The target is a DUF3135 domain-containing protein from Motiliproteus.

Target sequence: MDISQKMSPRQQATLSTLIRRFNQERLPRIQAMQVRVHQGELLGEIELQYLERVIRDLRRNQAKALGNPRFEALLSKVVALYVDVTDKALENERAFRQR

Starting nanobody, numbered sequentially along the chain: QVQLQESGGGLVEAGGSLRLSCLGSGLTDSFQIMGWFRQAPGKEREFVASIFWREGITNYADSVKGRFTISRDNAKNTVYLQMSSLKPEDTAVYYCAGAGLRTPTVWGQGTQVTVSS

The predicted pose of the binder on its target:
């Protein structure tokens, strides 16, 4: 991390608000999806579109949040959740079709 | 169609180093994120490291920060995981994964890493 990448106070406040809203609203929703798919539930198109929007939004913000430890921890958690949820949902879909 | 193939695993003494490679074949340019996960016997698969394919920005699990480095070679369609200061608790099957928008995550078949004390 070098000095040229430091954020202004206004930019820092905007990022902090984004991270807080994400932790309060989006992360619990994805974690609830995780619980549901591990119980054998299927995900619909709306849930899949939501997951795609979450990843897209994090990608858009990553360049300006470079080196911020709170954003990096959030991104790591969300990438892991995204992979787990979509993999399990696909597994459930295959199992359901074979019934 | 899209396939990922890991290589570079093996047996290494604690404190040693290994470099894992993940070679993509097929239409891998649709991935947004590539990464490494690992699974030890009797444990759930856990995140190790990821890289946004176009931006090159990396993420690491806390347990490997400062010891592991993920990198990519776009010309060879390859992602690497350089592992240093290896510990017995790093013993696991390591999987490469590629994730994109509206596409299923693609997984490699895994490569065993065993760290002896």
């Amino acid at each position: 991390m070098d000095i040229s990448q430091k954020m202004s106070p206004r930019q820092q406040a905007t990022l902090s608000t984004l991270i807080r809203r994400f932790n309060q609203e989006r992360l619990p929703r994805i974690q609830a999806m995780q619980v549901r798919v591990h119980q054998g539930e299927l995900l619909g198109e709306i849930e899949l579109q939501y997951l795609e929007r979450v990843i897209r939004d994090l990608r858009r913000n990553q360049a300006k949040a470079l080196g911020n430890p709170r954003f990096e921890a959030l991104l790591s958690k969300v990438v892991a959740l995204y992979v787990d949820v979509t993999d399990k949902a696909l597994e459930n879909e295959r199992a359901f079709r074979q019934r | 169609q899209v396939q990922l193939q890991e290589s570079g695993g093996g047996l290494v003494e604690a404190g040693g180093s290994l470099r894992l490679s993940c070679l993509g074949s097929g239409l891998t340019d649709s991935f947004q994120i590539m990464g490494w996960f690992r699974q030890a016997p009797g444990k759930e698969r856990e995140f190790v490291a990821s890289i946004f394919w176009r931006e090159g920005i990396t993420n690491y699990a806390d347990s490997v920060k400062g010891r592991f480095t993920i990198s990519r070679d776009n010309a060879k369609n390859t992602v690497y995981l350089q592992m240093s200061s290896l510990k017995p608790e790093d013993t696991a099957v390591y999987y490469c994964a590629g994730a994109g928008l509206r596409t299923p995550t693609v997984w490699g078949q895994g490569t065993q890493v065993t760290v002896s004390s």

All the structures and binding outcomes here come from a model; none has been measured.

We begin with R102K and T105I, both in the binder's CDR3. Arg102 forms salt bridges with the target's Glu45 and Glu52, while Thr105 only grazes target Val83, Thr86 and Asp87. Together these substitutions are predicted to disfavor binding, and we keep the starting sequence as our working design. The mutant has no reliable pose. Lysine keeps the charge but may span two carboxylates less well than arginine, though the lost threonine hydroxyl could matter too.

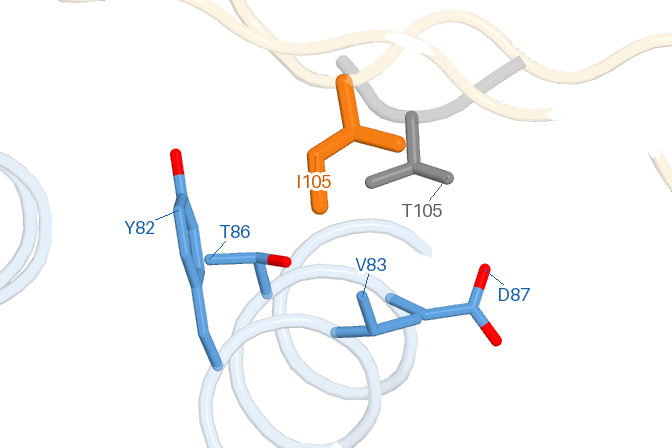
T105I beside target Tyr82, Val83, Thr86 and Asp87, with the old side chain gray, the new one orange and target residues blue. The close-ups each come from a single predicted structure, whose polar contacts are dashed; some don't hold up in repeat predictions, and the text doesn't count them.

Now take I57M, in CDR2, where the isoleucine rests against the target's Gln62. Relative to the working design, it leaves the predicted association about the same, and we do not keep it. Methionine also rests on Gln62, and binder Glu55 adds packing against target Arg59. One nonpolar side chain seems to stand in for the other.

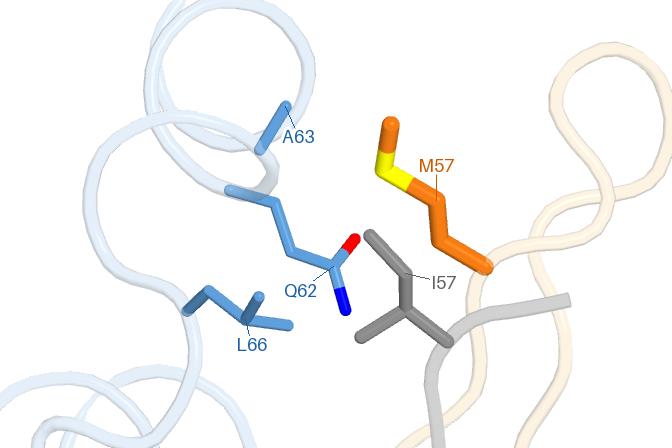
I57M with target Gln62, Ala63 and Leu66.

Next come I33R in CDR1 and R102Y. Ile33 lies against the target's Ile55 and Val79, and Arg102 holds its two glutamates. This mutant's predicted affinity falls sharply. The model cannot place it with confidence, but both changes are chemically suspect: one brings a charge to a hydrophobic patch, and the other takes a charge away from acidic partners.

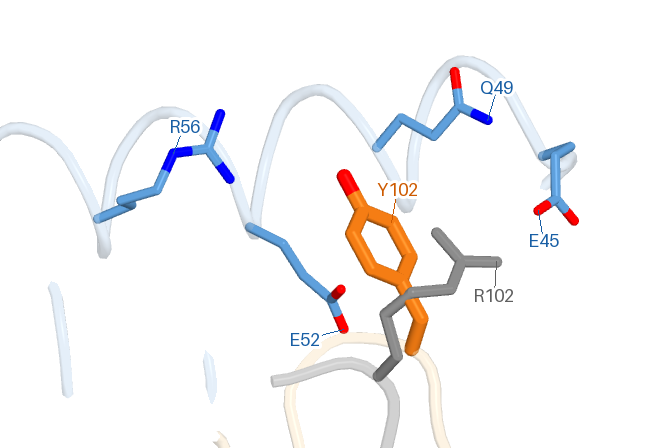
R102Y with target Glu45, Gln49, Glu52 and Arg56.

I57K replaces the isoleucine on target Gln62, and A99G removes a CDR3 methyl group that just brushes target Tyr82. The pair is predicted to disfavor binding strongly. We have no dependable pose to explain why. Lysine may be unwelcome near the target's Arg59, or glycine may loosen CDR3.

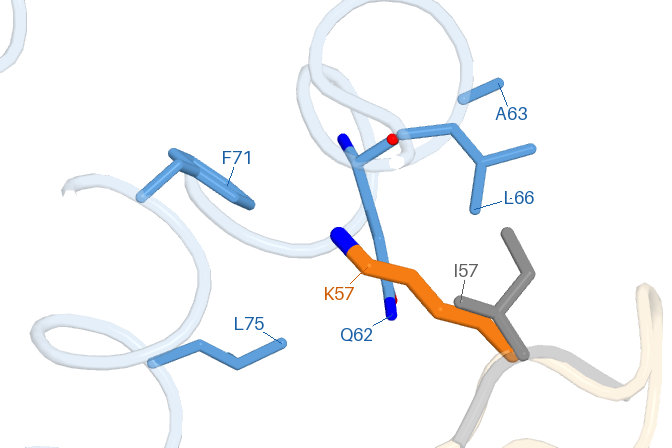
I57K laid onto the earlier design's pose, near target Gln62, Leu66, Phe71 and Leu75.

With R54Y and R102E, we change a CDR2 arginine that hardly reaches target Arg59, along with the arginine paired with target Glu45 and Glu52. Relative to the working design, the modelled association is much weaker. Again the pose is uncertain. Repulsion between the new glutamate and the target's glutamates is a natural suspect, although the tyrosine may contribute.

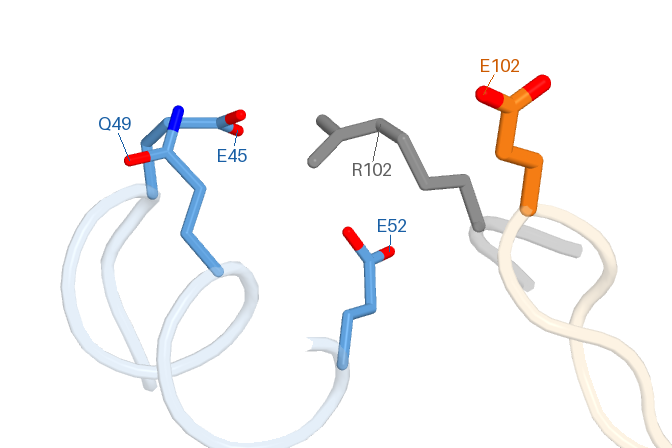
R102E laid onto the earlier design's pose, with target Glu45, Gln49 and Glu52.

What about R54E alone, reversing the charge of that binder arginine at the fringe of target Arg59? Predicted affinity is essentially maintained, and the working design stays as it is. Glutamate makes just as little contact. Opposite charges apparently gain us little when the side chains scarcely meet.

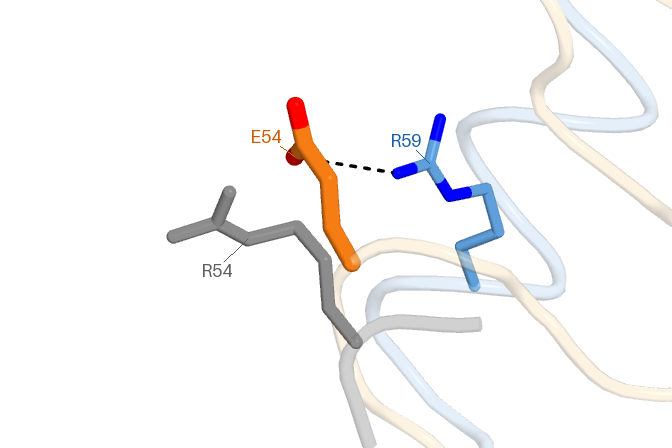
R54E with target Arg59.

The next mutant combines F52Y in CDR2 with G100D in CDR3. Phe52 sits against the target's Arg59, Gln62 and Leu75, and the backbone of Gly100 hydrogen-bonds to target Tyr82. These substitutions are predicted to work heavily against binding. No trustworthy pose emerges. A hydroxyl on the packed ring could be costly, as could a new negative charge near the target's acidic residues.

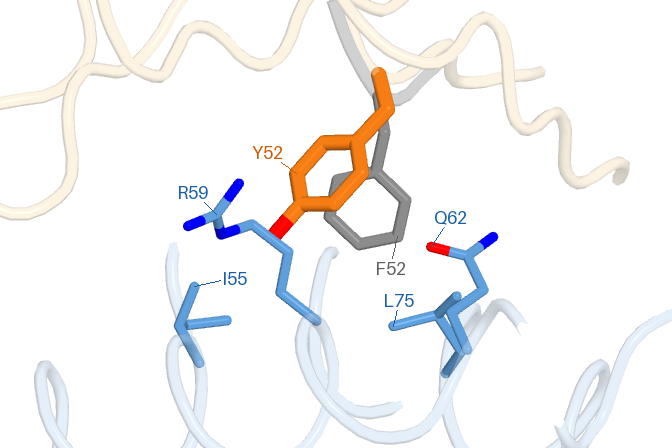
F52Y laid onto the earlier design's pose, with target Ile55, Arg59, Gln62 and Leu75.

Now we pair I57L, at the contact with target Gln62, with T105I, at the edge of target Val83, Thr86 and Asp87. Compared with the working design, the predicted association weakens, and the pose is unresolved. Both mutants containing T105I have lost ground, which suggests that the hydroxyl is useful, but neither isolates it.

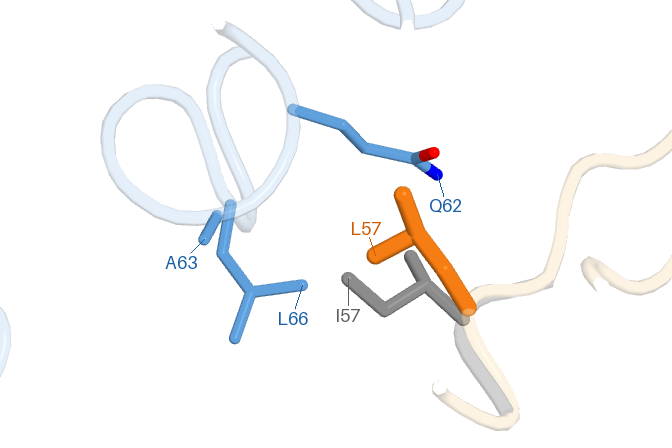
I57L laid onto the earlier design's pose, with target Gln62, Ala63 and Leu66.

I33L and F52M keep both positions hydrophobic. Ile33 meets the target's Ile55 and Val79, and Phe52 meets its Arg59, Gln62 and Leu75. The mutant's computed affinity decreases. Without a reliable pose we can only infer a reason: this surface may need particular shapes, such as a branched isoleucine or a flat ring, as well as nonpolar character.

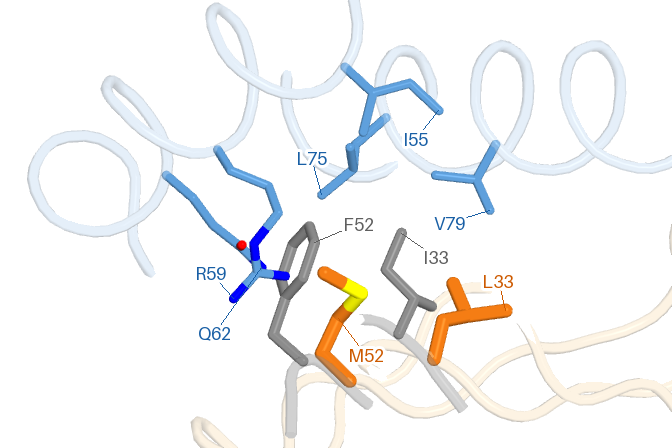
F52M and I33L with target Ile55, Arg59, Gln62, Leu75 and Val79.

Consider N59D with R102H. In CDR2, Asn59 leans on target Leu75, while Arg102 supplies the salt bridges to target Glu45 and Glu52. The combination is predicted to disfavor binding severely, and the model settles on no clear arrangement. Histidine is shorter than arginine and mostly uncharged, and aspartate might be repelled by the target's nearby Glu72.

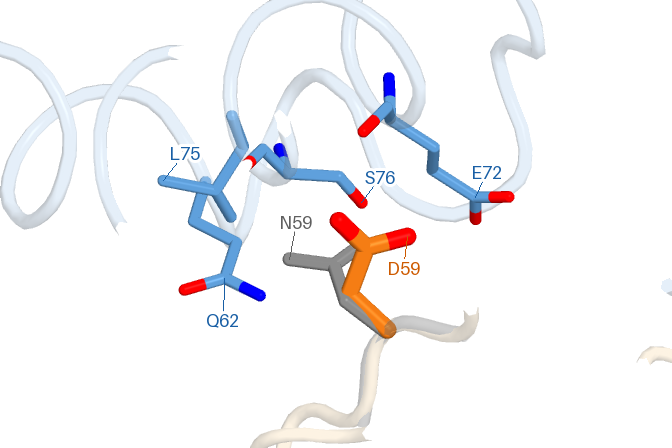
N59D laid onto the earlier design's pose, with target Gln62, Glu72, Leu75 and Ser76.

We turn to Q32F and I57G. Gln32, in CDR1, hydrogen-bonds to the target's Arg59, and Ile57 rests on its Gln62. Relative to the working design, the predicted association is much stronger, so this mutant becomes the new working design. Phe32 packs against target Ile55, while Gly57 nearly lets go of Gln62. Binder Glu55 gains packing on target Arg59, and binder Asn59 now meets target Glu72 and hydrogen-bonds to its backbone. The ring may cover hydrophobic surface while glycine lets CDR2 settle, but we cannot divide the credit.

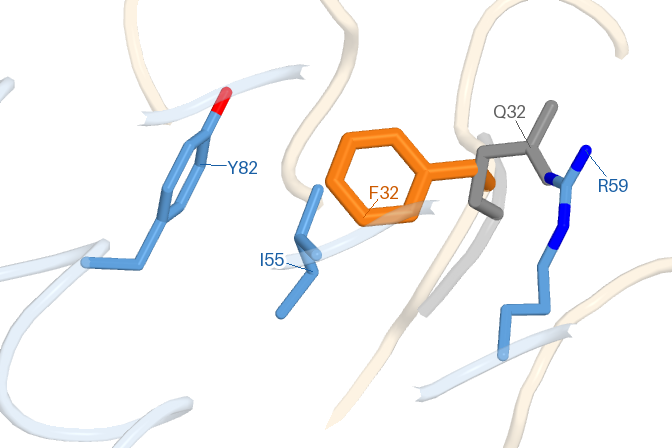
Q32F with target Ile55, Arg59 and Tyr82.

On that background we make T58L, at a CDR2 residue whose backbone hydrogen-bonds to target Gln62. Predicted affinity increases, and we carry the leucine forward. The same backbone bond persists and nothing new appears, so the contacts do not explain the gain. An effect on the loop's own conformation is one possibility.

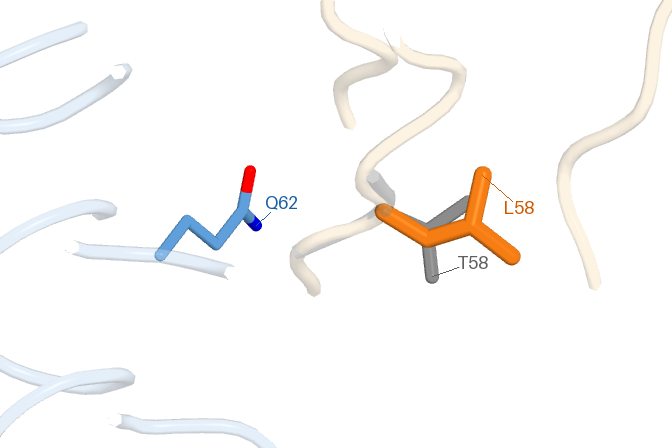
T58L with target Gln62.

Next are E55D in CDR2 and P104G in CDR3. Glu55 packs and forms a salt bridge with the target's Arg59, and Pro104 lies on its Leu90. Together they are predicted to favor binding strongly, and both join the working design. Asp55 keeps the salt bridge, while Gly104 only skims target Thr86 and Leu90. Binder Phe32 leaves target Arg59 and gains Glu52 and Tyr82, and binder Phe52 trades target Gln62 for Ile55. A salt bridge from binder Lys65 to target Glu72 disappears. Perhaps a shorter acid and a more flexible CDR3 let the rings seat better, though neither substitution is tested alone.

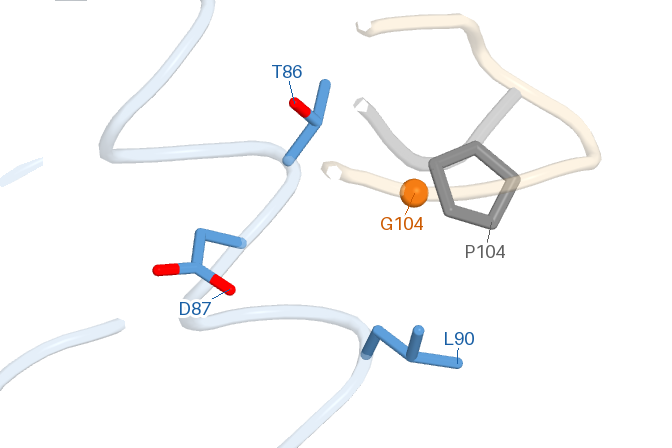
P104G with target Thr86, Asp87 and Leu90.

Staying in CDR3, we try L101Y and T105S. Leu101 now packs against the target's Leu48, Gln49 and Glu52. Thr105 packs against its Val83 and Asp87, hydrogen-bonding to their backbones and to Thr86. Against the working design, the modelled association weakens, so we keep neither. Tyr101 reaches target Glu45 and adds hydrogen bonds to Gln49 and Glu52. Ser105 retains the hydrogen bonds, but both it and binder Ala99 lose their packing on target Val83. That hydrophobic loss may outweigh the added polar contacts.

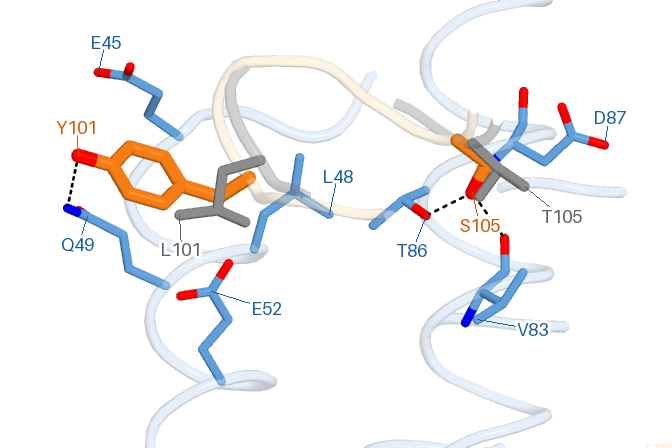
L101Y and T105S with target Glu45, Leu48, Gln49, Glu52, Val83, Thr86 and Asp87.

Now for A99V and R102N. In the working design, Ala99 nestles against target Tyr82 and Val83, and Arg102 keeps a salt bridge with target Glu45. This mutant's predicted affinity drops. Valine preserves the alanine's contacts, but asparagine loses the salt bridge and merely grazes target Leu48, which binder Leu101 no longer packs against. The lost charge pair is a plausible cause, consistent with the other Arg102 replacements, though valine may also crowd its site.

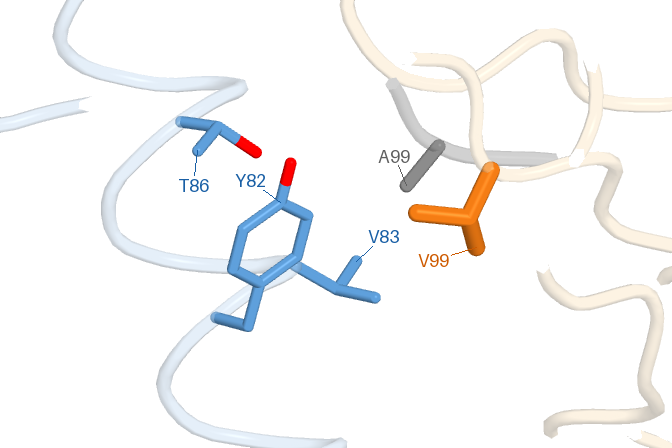
A99V with target Tyr82, Val83 and Thr86.

G57I and L58T restore the original CDR2 residues. Gly57 is barely in contact with target Arg59, and Leu58 makes the backbone bond to target Gln62. The double reversal is predicted to disfavor binding, so we set it aside. Ile57 packs on Arg59 and Thr58 keeps the bond, but binder Phe52 loses target Leu75, and binder Leu101 loses its backbone bond to target Tyr82. Since leucine at 58 helped on its own, its removal could account for the decline without any help from position 57.

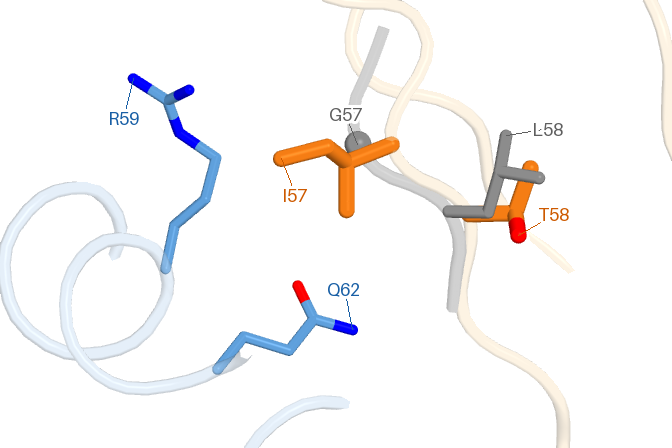
G57I and L58T with target Arg59 and Gln62.

With I33V and F52W, we shrink one side chain and enlarge another. Ile33 touches the target's Val79, and Phe52 its Ile55, Arg59 and Leu75. Relative to the working design, the predicted association is weaker. Val33 moves from Val79 to target Tyr82, and Trp52 picks up Val79 while giving up Leu75. The original pair probably fits this surface more closely, as the earlier substitutions here also suggest.

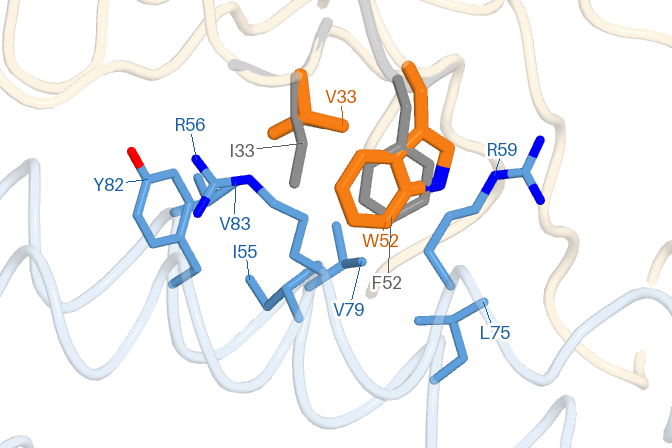
F52W and I33V with target Ile55, Arg59, Leu75, Val79 and Tyr82.

Then we have L58I and N59T. Leu58 bonds to target Gln62 through its backbone, while Asn59 hydrogen-bonds to target Glu72 and Ser76 and packs on Leu75 and Ser76. Computed affinity holds about level, and the working design is unchanged. Ile58 keeps the backbone bond, and Thr59 still hydrogen-bonds to both partners and touches Leu75. A compact, neutral polar side chain appears sufficient at 59.

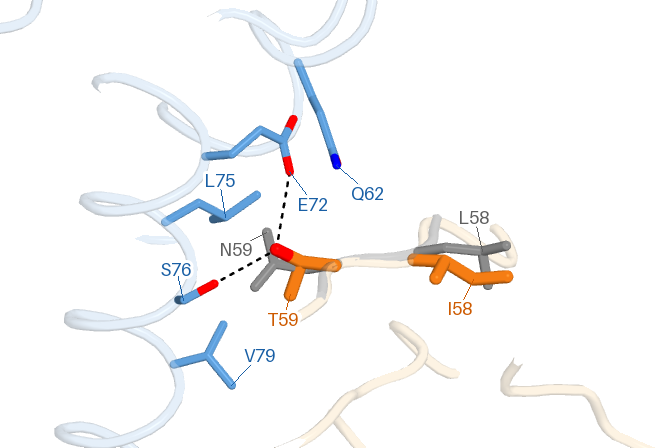
N59T and L58I with target Gln62, Glu72, Leu75, Ser76 and Val79.

G100N and T103M alter two lightly engaged CDR3 residues. Gly100 now only brushes the target's Glu52, Tyr82 and Thr86, and Thr103 its Leu90. The pair is predicted to have a roughly neutral influence on binding, and is not adopted. Both new side chains stay peripheral. Binder Ile33 and Leu101 gain packing on target Tyr82 while binder Ala99 loses target Val83, shifts that may cancel out.

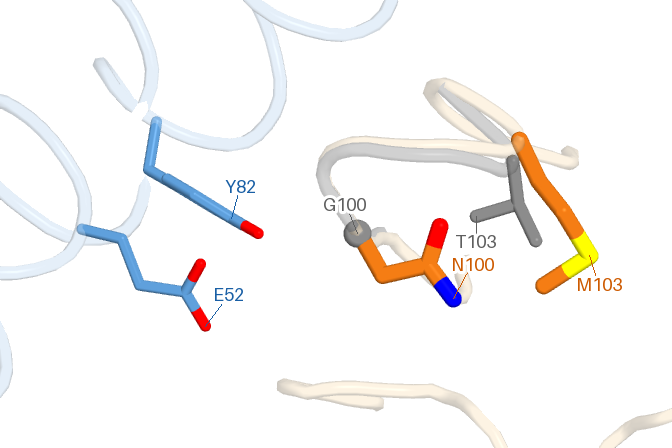
G100N and T103M with target Glu52 and Tyr82.

The best design overall therefore carries Q32F, E55D, I57G, T58L and P104G. It is predicted to bind far better than the starting nanobody, with a confidently modelled interface.

Final sequence: QVQLQESGGGLVEAGGSLRLSCLGSGLTDSFFIMGWFRQAPGKEREFVASIFWRDGGLNYADSVKGRFTISRDNAKNTVYLQMSSLKPEDTAVYYCAGAGLRTGTVWGQGTQVTVSS

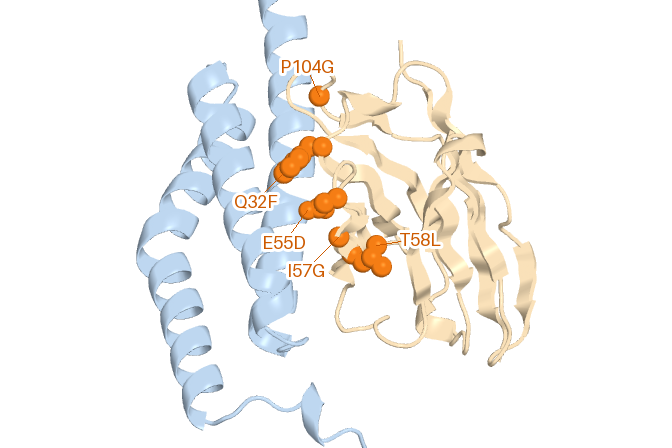
The final complex, with the target pale blue, the binder pale orange and side chains that differ from the start as orange spheres.

So what does this target want? The predictions favor well-fitted hydrophobic side chains across its helices. On the binder, that means Phe32 against target Ile55 and Tyr82, Ile33 against Val79, Phe52 against Ile55, Arg59 and Leu75, a small Ala99 against Tyr82 and Val83, and Leu101 against Leu48. The framework's Phe37, Phe47 and Trp107, never varied here, cover the target's stretch from Ser76 to Asp87.

Around that core, the predictions favor an acid at binder position 55 for target Arg59, arginine at 102 for target Glu45, a neutral hydrogen-bonding residue at 59 for target Glu72 and Ser76, and threonine at 105 for target Val83, Thr86 and Asp87. They also favor leucine or perhaps isoleucine at 58, and glycines at 57 and 104, although each glycine arrived with another substitution.

They argue against replacing the binder's Arg102 or Thr105, reshaping Ile33 or Phe52, and introducing charges at 33, 57, 59 or 100. All those warnings rest on paired substitutions, so take them as leanings. And judge the fit as a whole, because here a side chain that touches more of the target does not always bring stronger predicted binding.